User: How does a small helical binder grip a mostly greasy surface of helices and a loop, with a lysine at either edge? The target is serine acetyltransferase from Rhodococcus sp.

Target sequence: MTFESDPACESKKEIILTYPGFYAIFVHRIAHELYKLGVPLVPRIMAEIAHSKTGIDIHPGATIGEYFFIDHGTGIVIGETAVVGHHVKIYQGVTLGAISLSAGRKMRGEKRHPTIGDYVTIYSGASILGGDTIIGNNVTIGSSVFLTRSVEPNMRVVNKEPELILKGKEIN

Starting 75-residue minibinder: QSEEEKEYYKREIRQSIEILKEMAEAAKEDGDEFLYEMLKVLIEAYEYLLENDDDVEYLEMALEELEAIIEMLSQ

Here is the predicted structure of the unmutated complex.
């Protein structure tokens, strides 16, 4: 039993290319291949165009596994030496970034962005920094979590529940 | 001198972009959606480069890069 899918196929393709997360990933896949071939200019231009259109800033050098999903996407930054496993999902505002290195060391190609394992979910606004930072497989990272150290597999990392100060406003 | 080199590279890049556009139309007619969409992204990138860069060395690198990409896609 097969359903007619001709118009639906066209709609699905168009949705993929107009959906910001999918577009940014599509552009990145191409830019990354050109980057690996040593193409000097266009990979960065492609990344800049995608960033301008989507608010998603993925450096062409980032190595990203299959089944990578971006939800919402605005404000995502993924650095040049980041390594991301397969089946990873990230939300808006997530940073996979570097920690400041000494100003006297200029290391071309040095691993300075984190490594993310497989089946990881990273919720909105989380920051994971550093080339030595490894997030194990099947980890969940909660919203706004700030990490500069590794996390073992199968962990859930969340901030402590914040204490809120509730002050009444006078109504005159 | 420098202006003549700049205009030479810009003209050659424009001609090469037209080749990419022809390849994109052929890919679309053949139903090769991946190649078609890839070519559209490449075309946009090089058009952006032309609008935003006037450095002769940069333009020379861009032309060499674009010609190499066209050669790879033509195989």
């Amino acid at each position: 039993m097969t359903f007619e899918s001709d118009p639906a196929c066209e709609s699905k393709k168009e949705i993929i290319l107009t959906y910001p997360g999918f577009y940014a990933i599509f552009v990145h896949r191409i830019a990354h291949e050109l980057y690996k071939l040593g193409v000097p200019l266009v990979p960065r231009i492609m990344a800049e165009i995608a960033h301008s259109k989507t608010g998603i800033d993925i450096h062409p050098g980032a190595t990203i596994g299959e089944y990578f999903f971006i939800d919402h996407g605005t404000g995502i930054v993924i650095g040049e030496t980041a390594v991301v496993g397969h089946h990873v999902k990230i939300y808006q505002g997530v940073t996979l970034g570097a920690i400041s290195l000494s100003a006297g060391r200029k290391m071309r190609g040095e691993k300075r962005h984190p490594t993310i394992g497989d089946y990881v979910t990273i919720y909105s606004g989380a920051s994971i920094l550093g080339g030595d930072t490894i997030i194990g497989n099947n980890v969940t990272i909660g919203s706004s979590v700030f990490l500069t150290r590794s996390v073992e597999p199968n962990m859930r990392v969340v901030n402590k529940e914040p204490e809120l100060i509730l002050k009444g406003k006078e109504i005159n | 001198q420098s202006e003549e080199e700049k205009e030479y590279y810009k003209r050659e890049i424009r001609q090469s972009i037209e080749i990419l556009k022809e390849m994109a139309e052929a890919a679309k007619e053949d139903g090769d959606e991946f190649l078609y969409e890839m070519l559209k992204v490449l075309i946009e990138a090089y058009e952006y480069l032309l609008e935003n860069d006037d450095d002769v060395e940069y333009l020379e690198m861009a032309l060499e890069e674009l010609e190499a990409i066209i050669e790879m896609l033509s195989q």

Expert: It must match nonpolar shapes while satisfying any polar groups it buries. This one presents its second and third helices. All structures and binding outcomes here come from computation, not measurement.

User: Before I order p.Met38Gln/p.Met61Gln, does it hurt binding?

Expert: Yes, predicted binding suffers badly. Binder Met38 in helix 2 rests on target Ile30, and Met61 in helix 3 on target loop residues Pro40 and Leu41. The mutant has no reliable placement, perhaps because polar amides suit these greasy spots poorly.

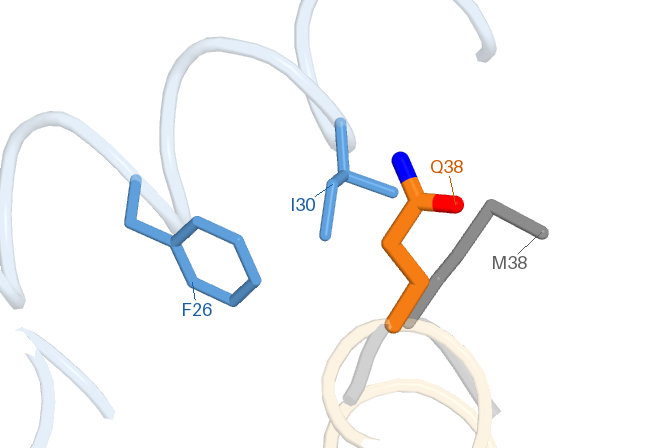
Edit p.Met38Gln near target Phe26 and Ile30, with the old side chain gray, the new orange and the target blue. Dashes in these pictures mark polar contacts in a single prediction; only those that persist from model to model count as bonds in the text.

User: Is p.Val41Leu predicted to improve on the parent sequence?

Expert: Yes, it is a predicted improvement and carries forward. Binder position 41 in helix 2 keeps target Phe26 and Val27 and trades Met46 for Ile30, while binder Leu42 picks up Met46. Binder Phe34 loses target Phe26 and Met61 loses Pro40, but the longer leucine probably fills this hydrophobic patch better.

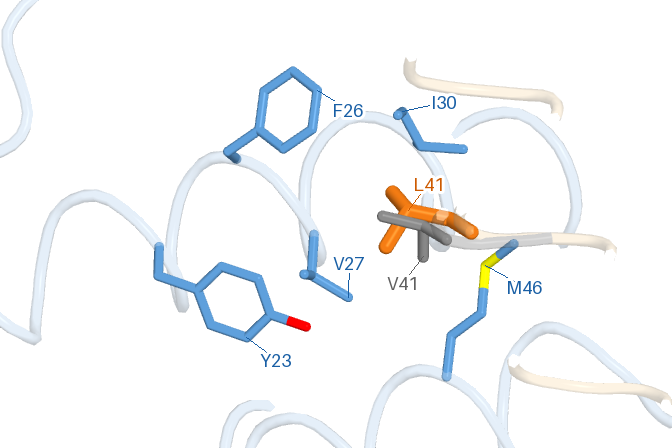
Edit p.Val41Leu with target Phe26, Val27, Ile30 and Met46.

User: Is p.Ala62Met an improvement?

Expert: No, it is modelled as a large step backward. Either residue at this helix 3 position only grazes target Leu41. Elsewhere, the binder's Leu41 swaps target Phe26 and Ile30 for Met46 and Ile49, its Tyr48 loses Ile49, and its Phe34 regains Phe26. The added bulk may disturb the fit indirectly.

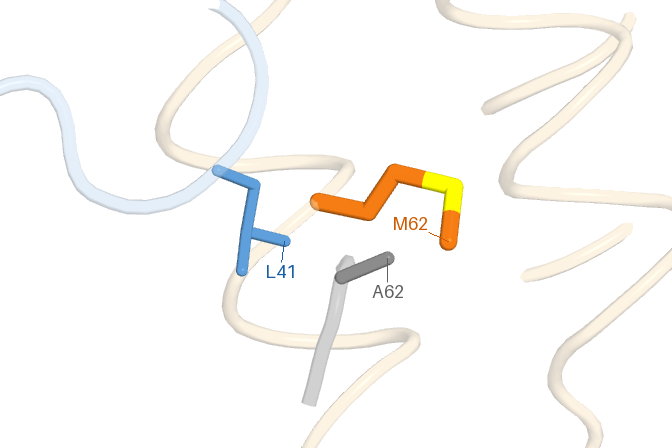
Edit p.Ala62Met beside target Leu41.

User: Does p.Tyr48Arg/p.Leu49Asn cost us anything?

Expert: Yes, much of the predicted binding. In helix 2, both original residues cover target Ile45, and Tyr48 also meets Ile49. With a charge and an amide facing those isoleucines, no convincing complex emerges, though either edit could be responsible.

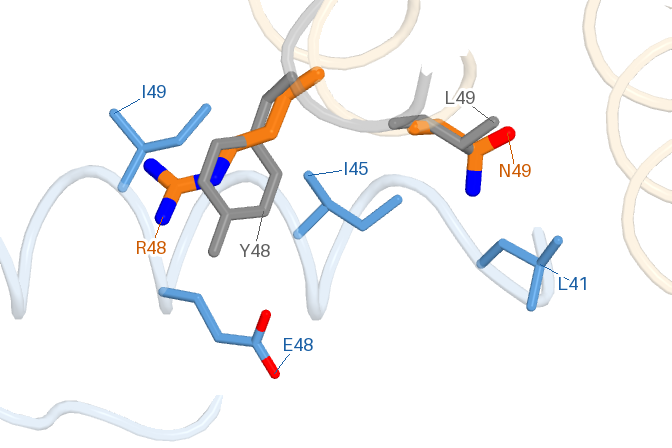
Edits p.Tyr48Arg/p.Leu49Asn with target Leu41, Ile45, Glu48 and Ile49.

User: Should p.Tyr46Trp/p.Met61Lys count as a gain of binding?

Expert: No, the computed loss is large. Binder Tyr46 in helix 2 touches target Val42, and Met61 touches target Leu41. The mutant's position is uncertain; tryptophan may crowd the site, or lysine may bring charge against nonpolar surface.

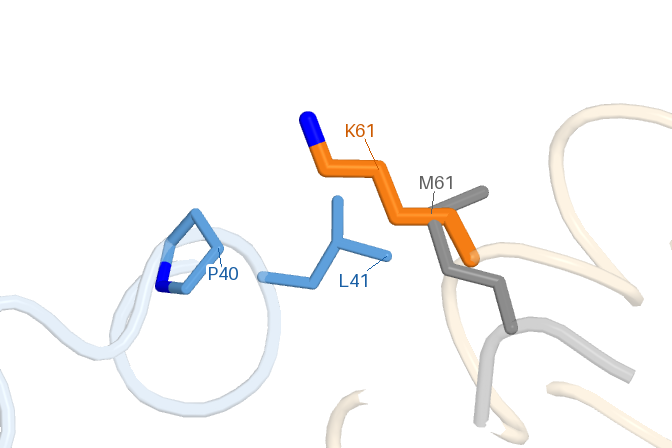
Edit p.Met61Lys near target Pro40 and Leu41.

User: Does p.Leu41Thr/p.Glu65Arg hurt binding?

Expert: Yes, severely in the prediction. Binder Leu41 contacts target Phe26, Val27 and Ile30. Binder Glu65 in helix 3 lies along target Val39 through Val42, hydrogen bonding to the backbone of Leu41 and Val42. Threonine offers less nonpolar surface, and arginine cannot accept hydrogen bonds as a carboxylate does. Either could explain why the mutant finds no dependable fit.

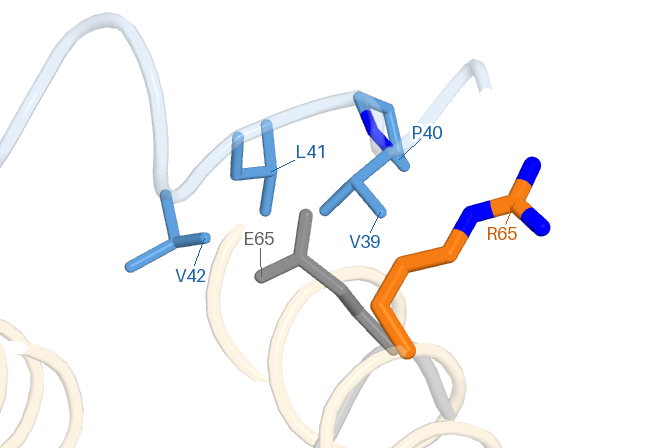
Edit p.Glu65Arg, overlaid on the parent's pose, with target Val39, Pro40, Leu41 and Val42.

User: Is p.Met72Phe expected to beat the parent sequence?

Expert: No, it is predicted to be a step backward. Binder Met72, late in helix 3, leans on target Leu37, whereas phenylalanine makes no lasting contact. A flexible chain probably reaches where a rigid ring cannot.

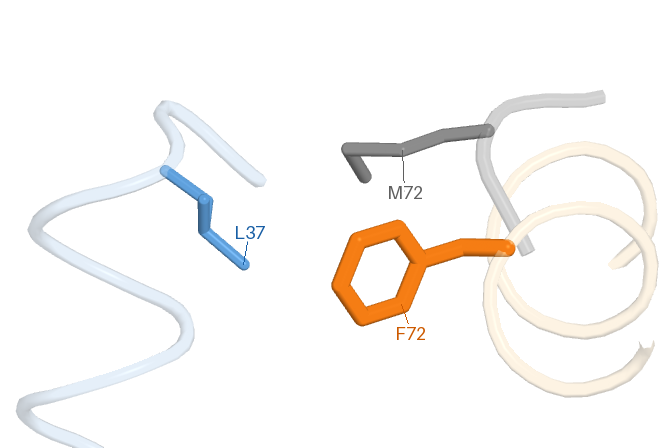
Edit p.Met72Phe beside target Leu37.

User: Is p.Met38Tyr/p.Tyr58Ile an improvement?

Expert: No, it is a major predicted setback. Binder Tyr38 keeps target Ile30 and adds Leu34, and Met61 regains target Pro40. However, in helix 3, Ile58 only brushes the target Leu41 that Tyr58 covered. Losing that cover may outweigh the gains, although the edits are not separated.

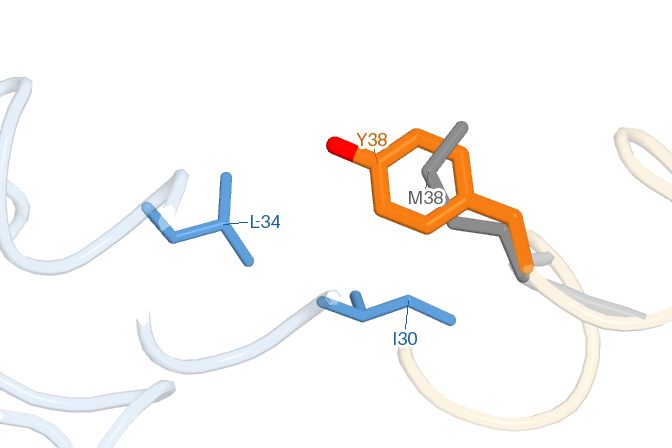
Edit p.Met38Tyr, with the parent overlaid on the new pose, near target Ile30 and Leu34.

User: Does p.Phe34Trp/p.Ala45Ile cost any binding?

Expert: Yes, the modelled cost is heavy. In the parent's helix 2, Phe34 meets target Ile30 and Ala45 meets target Ile45. Both replacements are larger, and the mutant cannot be placed with any certainty, suggesting that at least one lacks room.

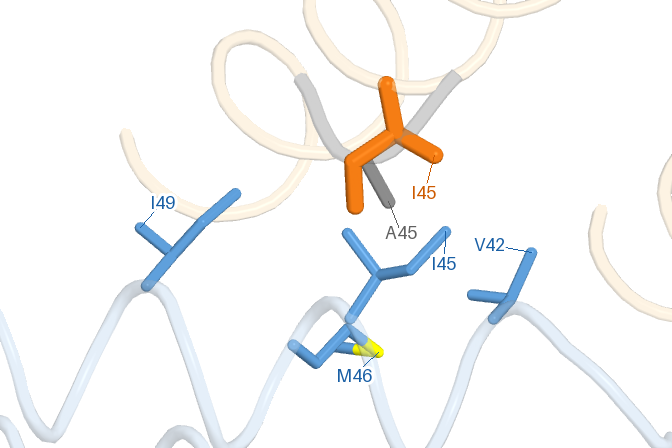
Edit p.Ala45Ile among target Val42, Ile45, Met46 and Ile49.

User: Is p.Met61Tyr/p.Ile69Lys a gain-of-binding mutant?

Expert: No, predicted binding falls sharply. Binder Met61 rests on target Leu41, while Ile69 in helix 3 skims target Val39 and Val42. No trustworthy arrangement remains. A bulky ring or a new charge may fit poorly beside this nonpolar stretch.

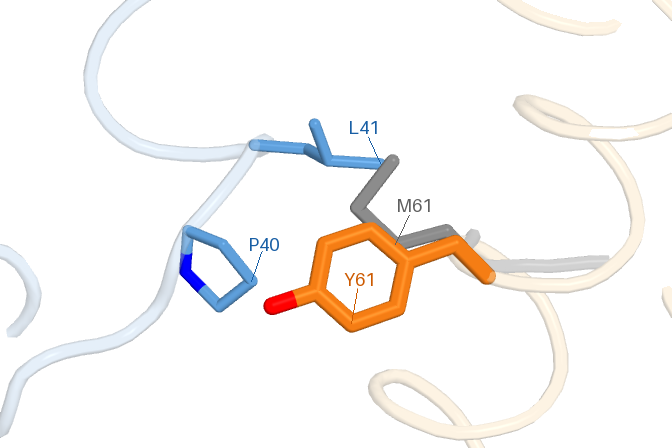
Edit p.Met61Tyr, overlaid on the parent's pose, near target Pro40 and Leu41.

User: Would p.Leu35Arg/p.Met61Leu hurt binding?

Expert: No, it is predicted to help, and both edits join the parent sequence. Binder position 35 in helix 2 makes no consistent target contact before or after. Leu61 touches target Pro40 as well as Leu41, where methionine had only Leu41. A compact hydrophobe plausibly suits this loop, though the arginine may contribute too.

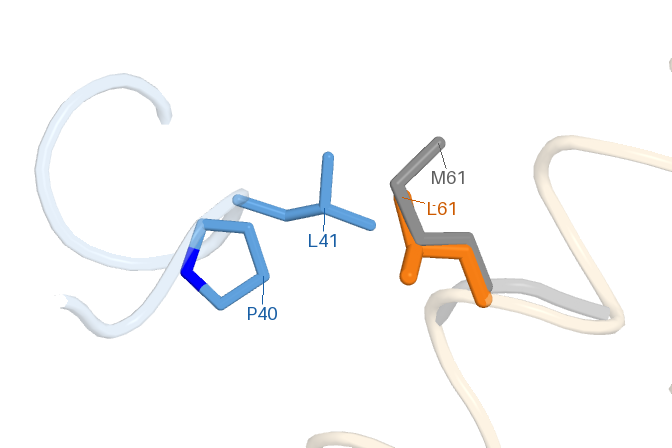
Edit p.Met61Leu with target Pro40 and Leu41.

User: Is p.Glu44Gly/p.Glu65Phe predicted to be an improvement?

Expert: No, it is predicted to be far worse. Binder Glu44 in helix 2 touches target Ile49 and forms a salt bridge with Lys53. Glycine removes that side chain and tends to loosen helices, while phenylalanine cannot make Glu65's hydrogen bonds. The mutant has no well-defined binding mode.

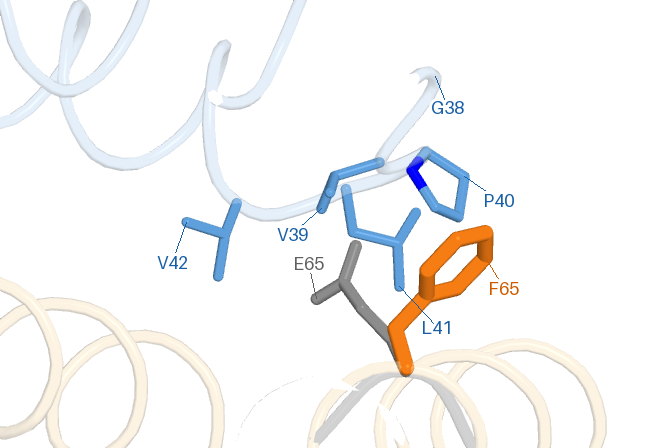
Edit p.Glu65Phe, overlaid on the parent's pose, with target Gly38 through Val42.

User: Does p.Leu41Lys/p.Glu65Asp improve on the parent sequence?

Expert: No, it is a large computed step backward, with no credible docking. Lysine puts a charge where binder Leu41 now meets target Val27, Ile30 and Met46. Aspartate keeps Glu65's charge but may be too short to reach the target backbone.

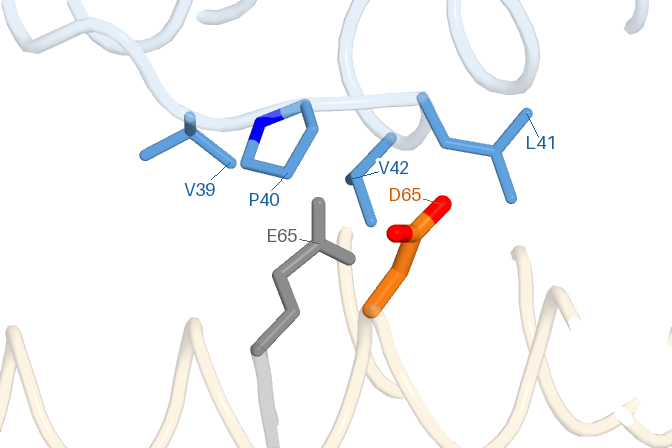
Edit p.Glu65Asp near target Val39, Pro40, Leu41 and Val42.

User: Does p.Met38Ala/p.Glu65Asp cost us anything?

Expert: Yes, some predicted binding is lost, and the binder shifts. Ala38 only grazes target Phe26 and Ile30, while Asp65 keeps just Val39 and loses both backbone hydrogen bonds. Binder Phe34, Leu41 and Ala45 find new partners, but Tyr48 loses target Ile49 and Leu61 loses target Leu41. Since Asp65 still permits a complex here, lysine probably adds to the previous mutant's trouble.

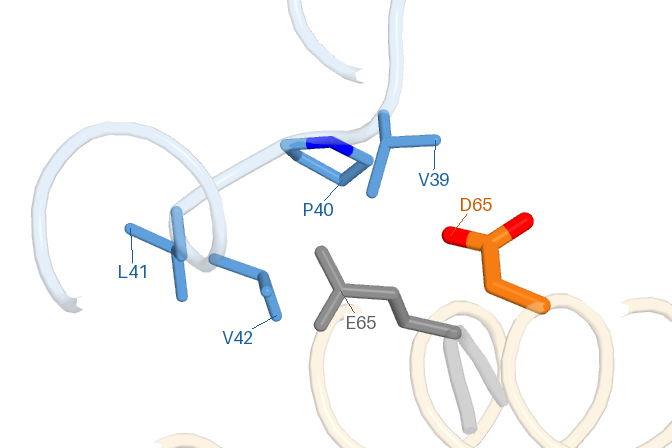
Edit p.Glu65Asp with target Val39, Pro40, Leu41 and Val42.

User: Should p.Tyr48Val/p.Glu71Ala count as a gain of binding?

Expert: Yes, it gains predicted binding, and both edits are kept. Binder Val48 touches target Ile45 and Ile49 just as tyrosine did, so the ring seems dispensable. Position 71 in helix 3 has no stable target contact with either residue. The contacts do not explain the gain.

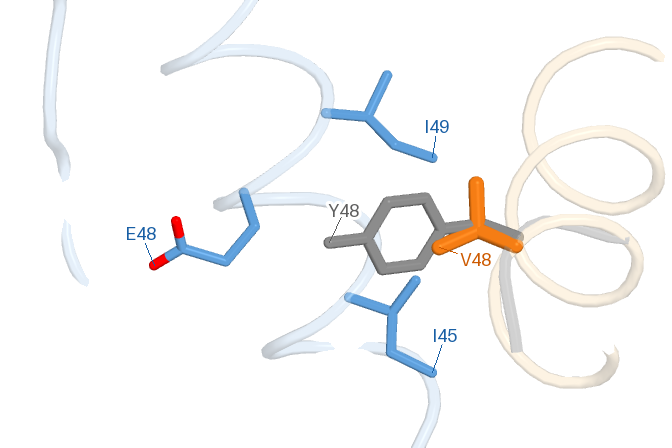
Edit p.Tyr48Val with target Ile45, Glu48 and Ile49.

User: Which design is best overall, and what does this target want?

Expert: The best carries p.Leu35Arg/p.Val41Leu/p.Tyr48Val/p.Met61Leu/p.Glu71Ala. It is predicted to bind far better than the start, with a confidently modelled interface.

Its sequence is: QSEEEKEYYKREIRQSIEILKEMAEAAKEDGDEFRYEMLKLLIEAYEVLLENDDDVEYLELALEELEAIIAMLSQ

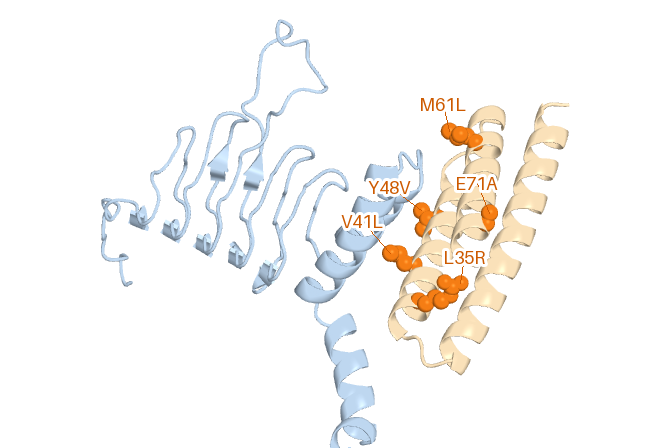
The final complex, with the target pale blue, the binder pale orange and changed side chains as orange spheres.

The predictions favor closely fitted nonpolar side chains. On binder helix 2, that means Phe34 and Met38 against target Phe26 and Ile30, Leu41 against Val27, Ile30 and Met46, and Ala45, Val48 and Leu49 around target Ile45 and Ile49. On helix 3, they favor Tyr58 and Leu61 against the target's Pro40 and Leu41 loop, and flexible Met72 against Leu37.

They also favor keeping two binder glutamates: Glu65, long enough to reach the backbone of target Leu41 and Val42, and Glu44, paired with target Lys53. Evidence for these, as for most positions, comes from paired edits.

The predictions argue against polar or charged replacements at binder positions 38, 41, 48, 49 and 61, against added bulk at 34, 45, 46 and 62, and against a rigid ring at 72.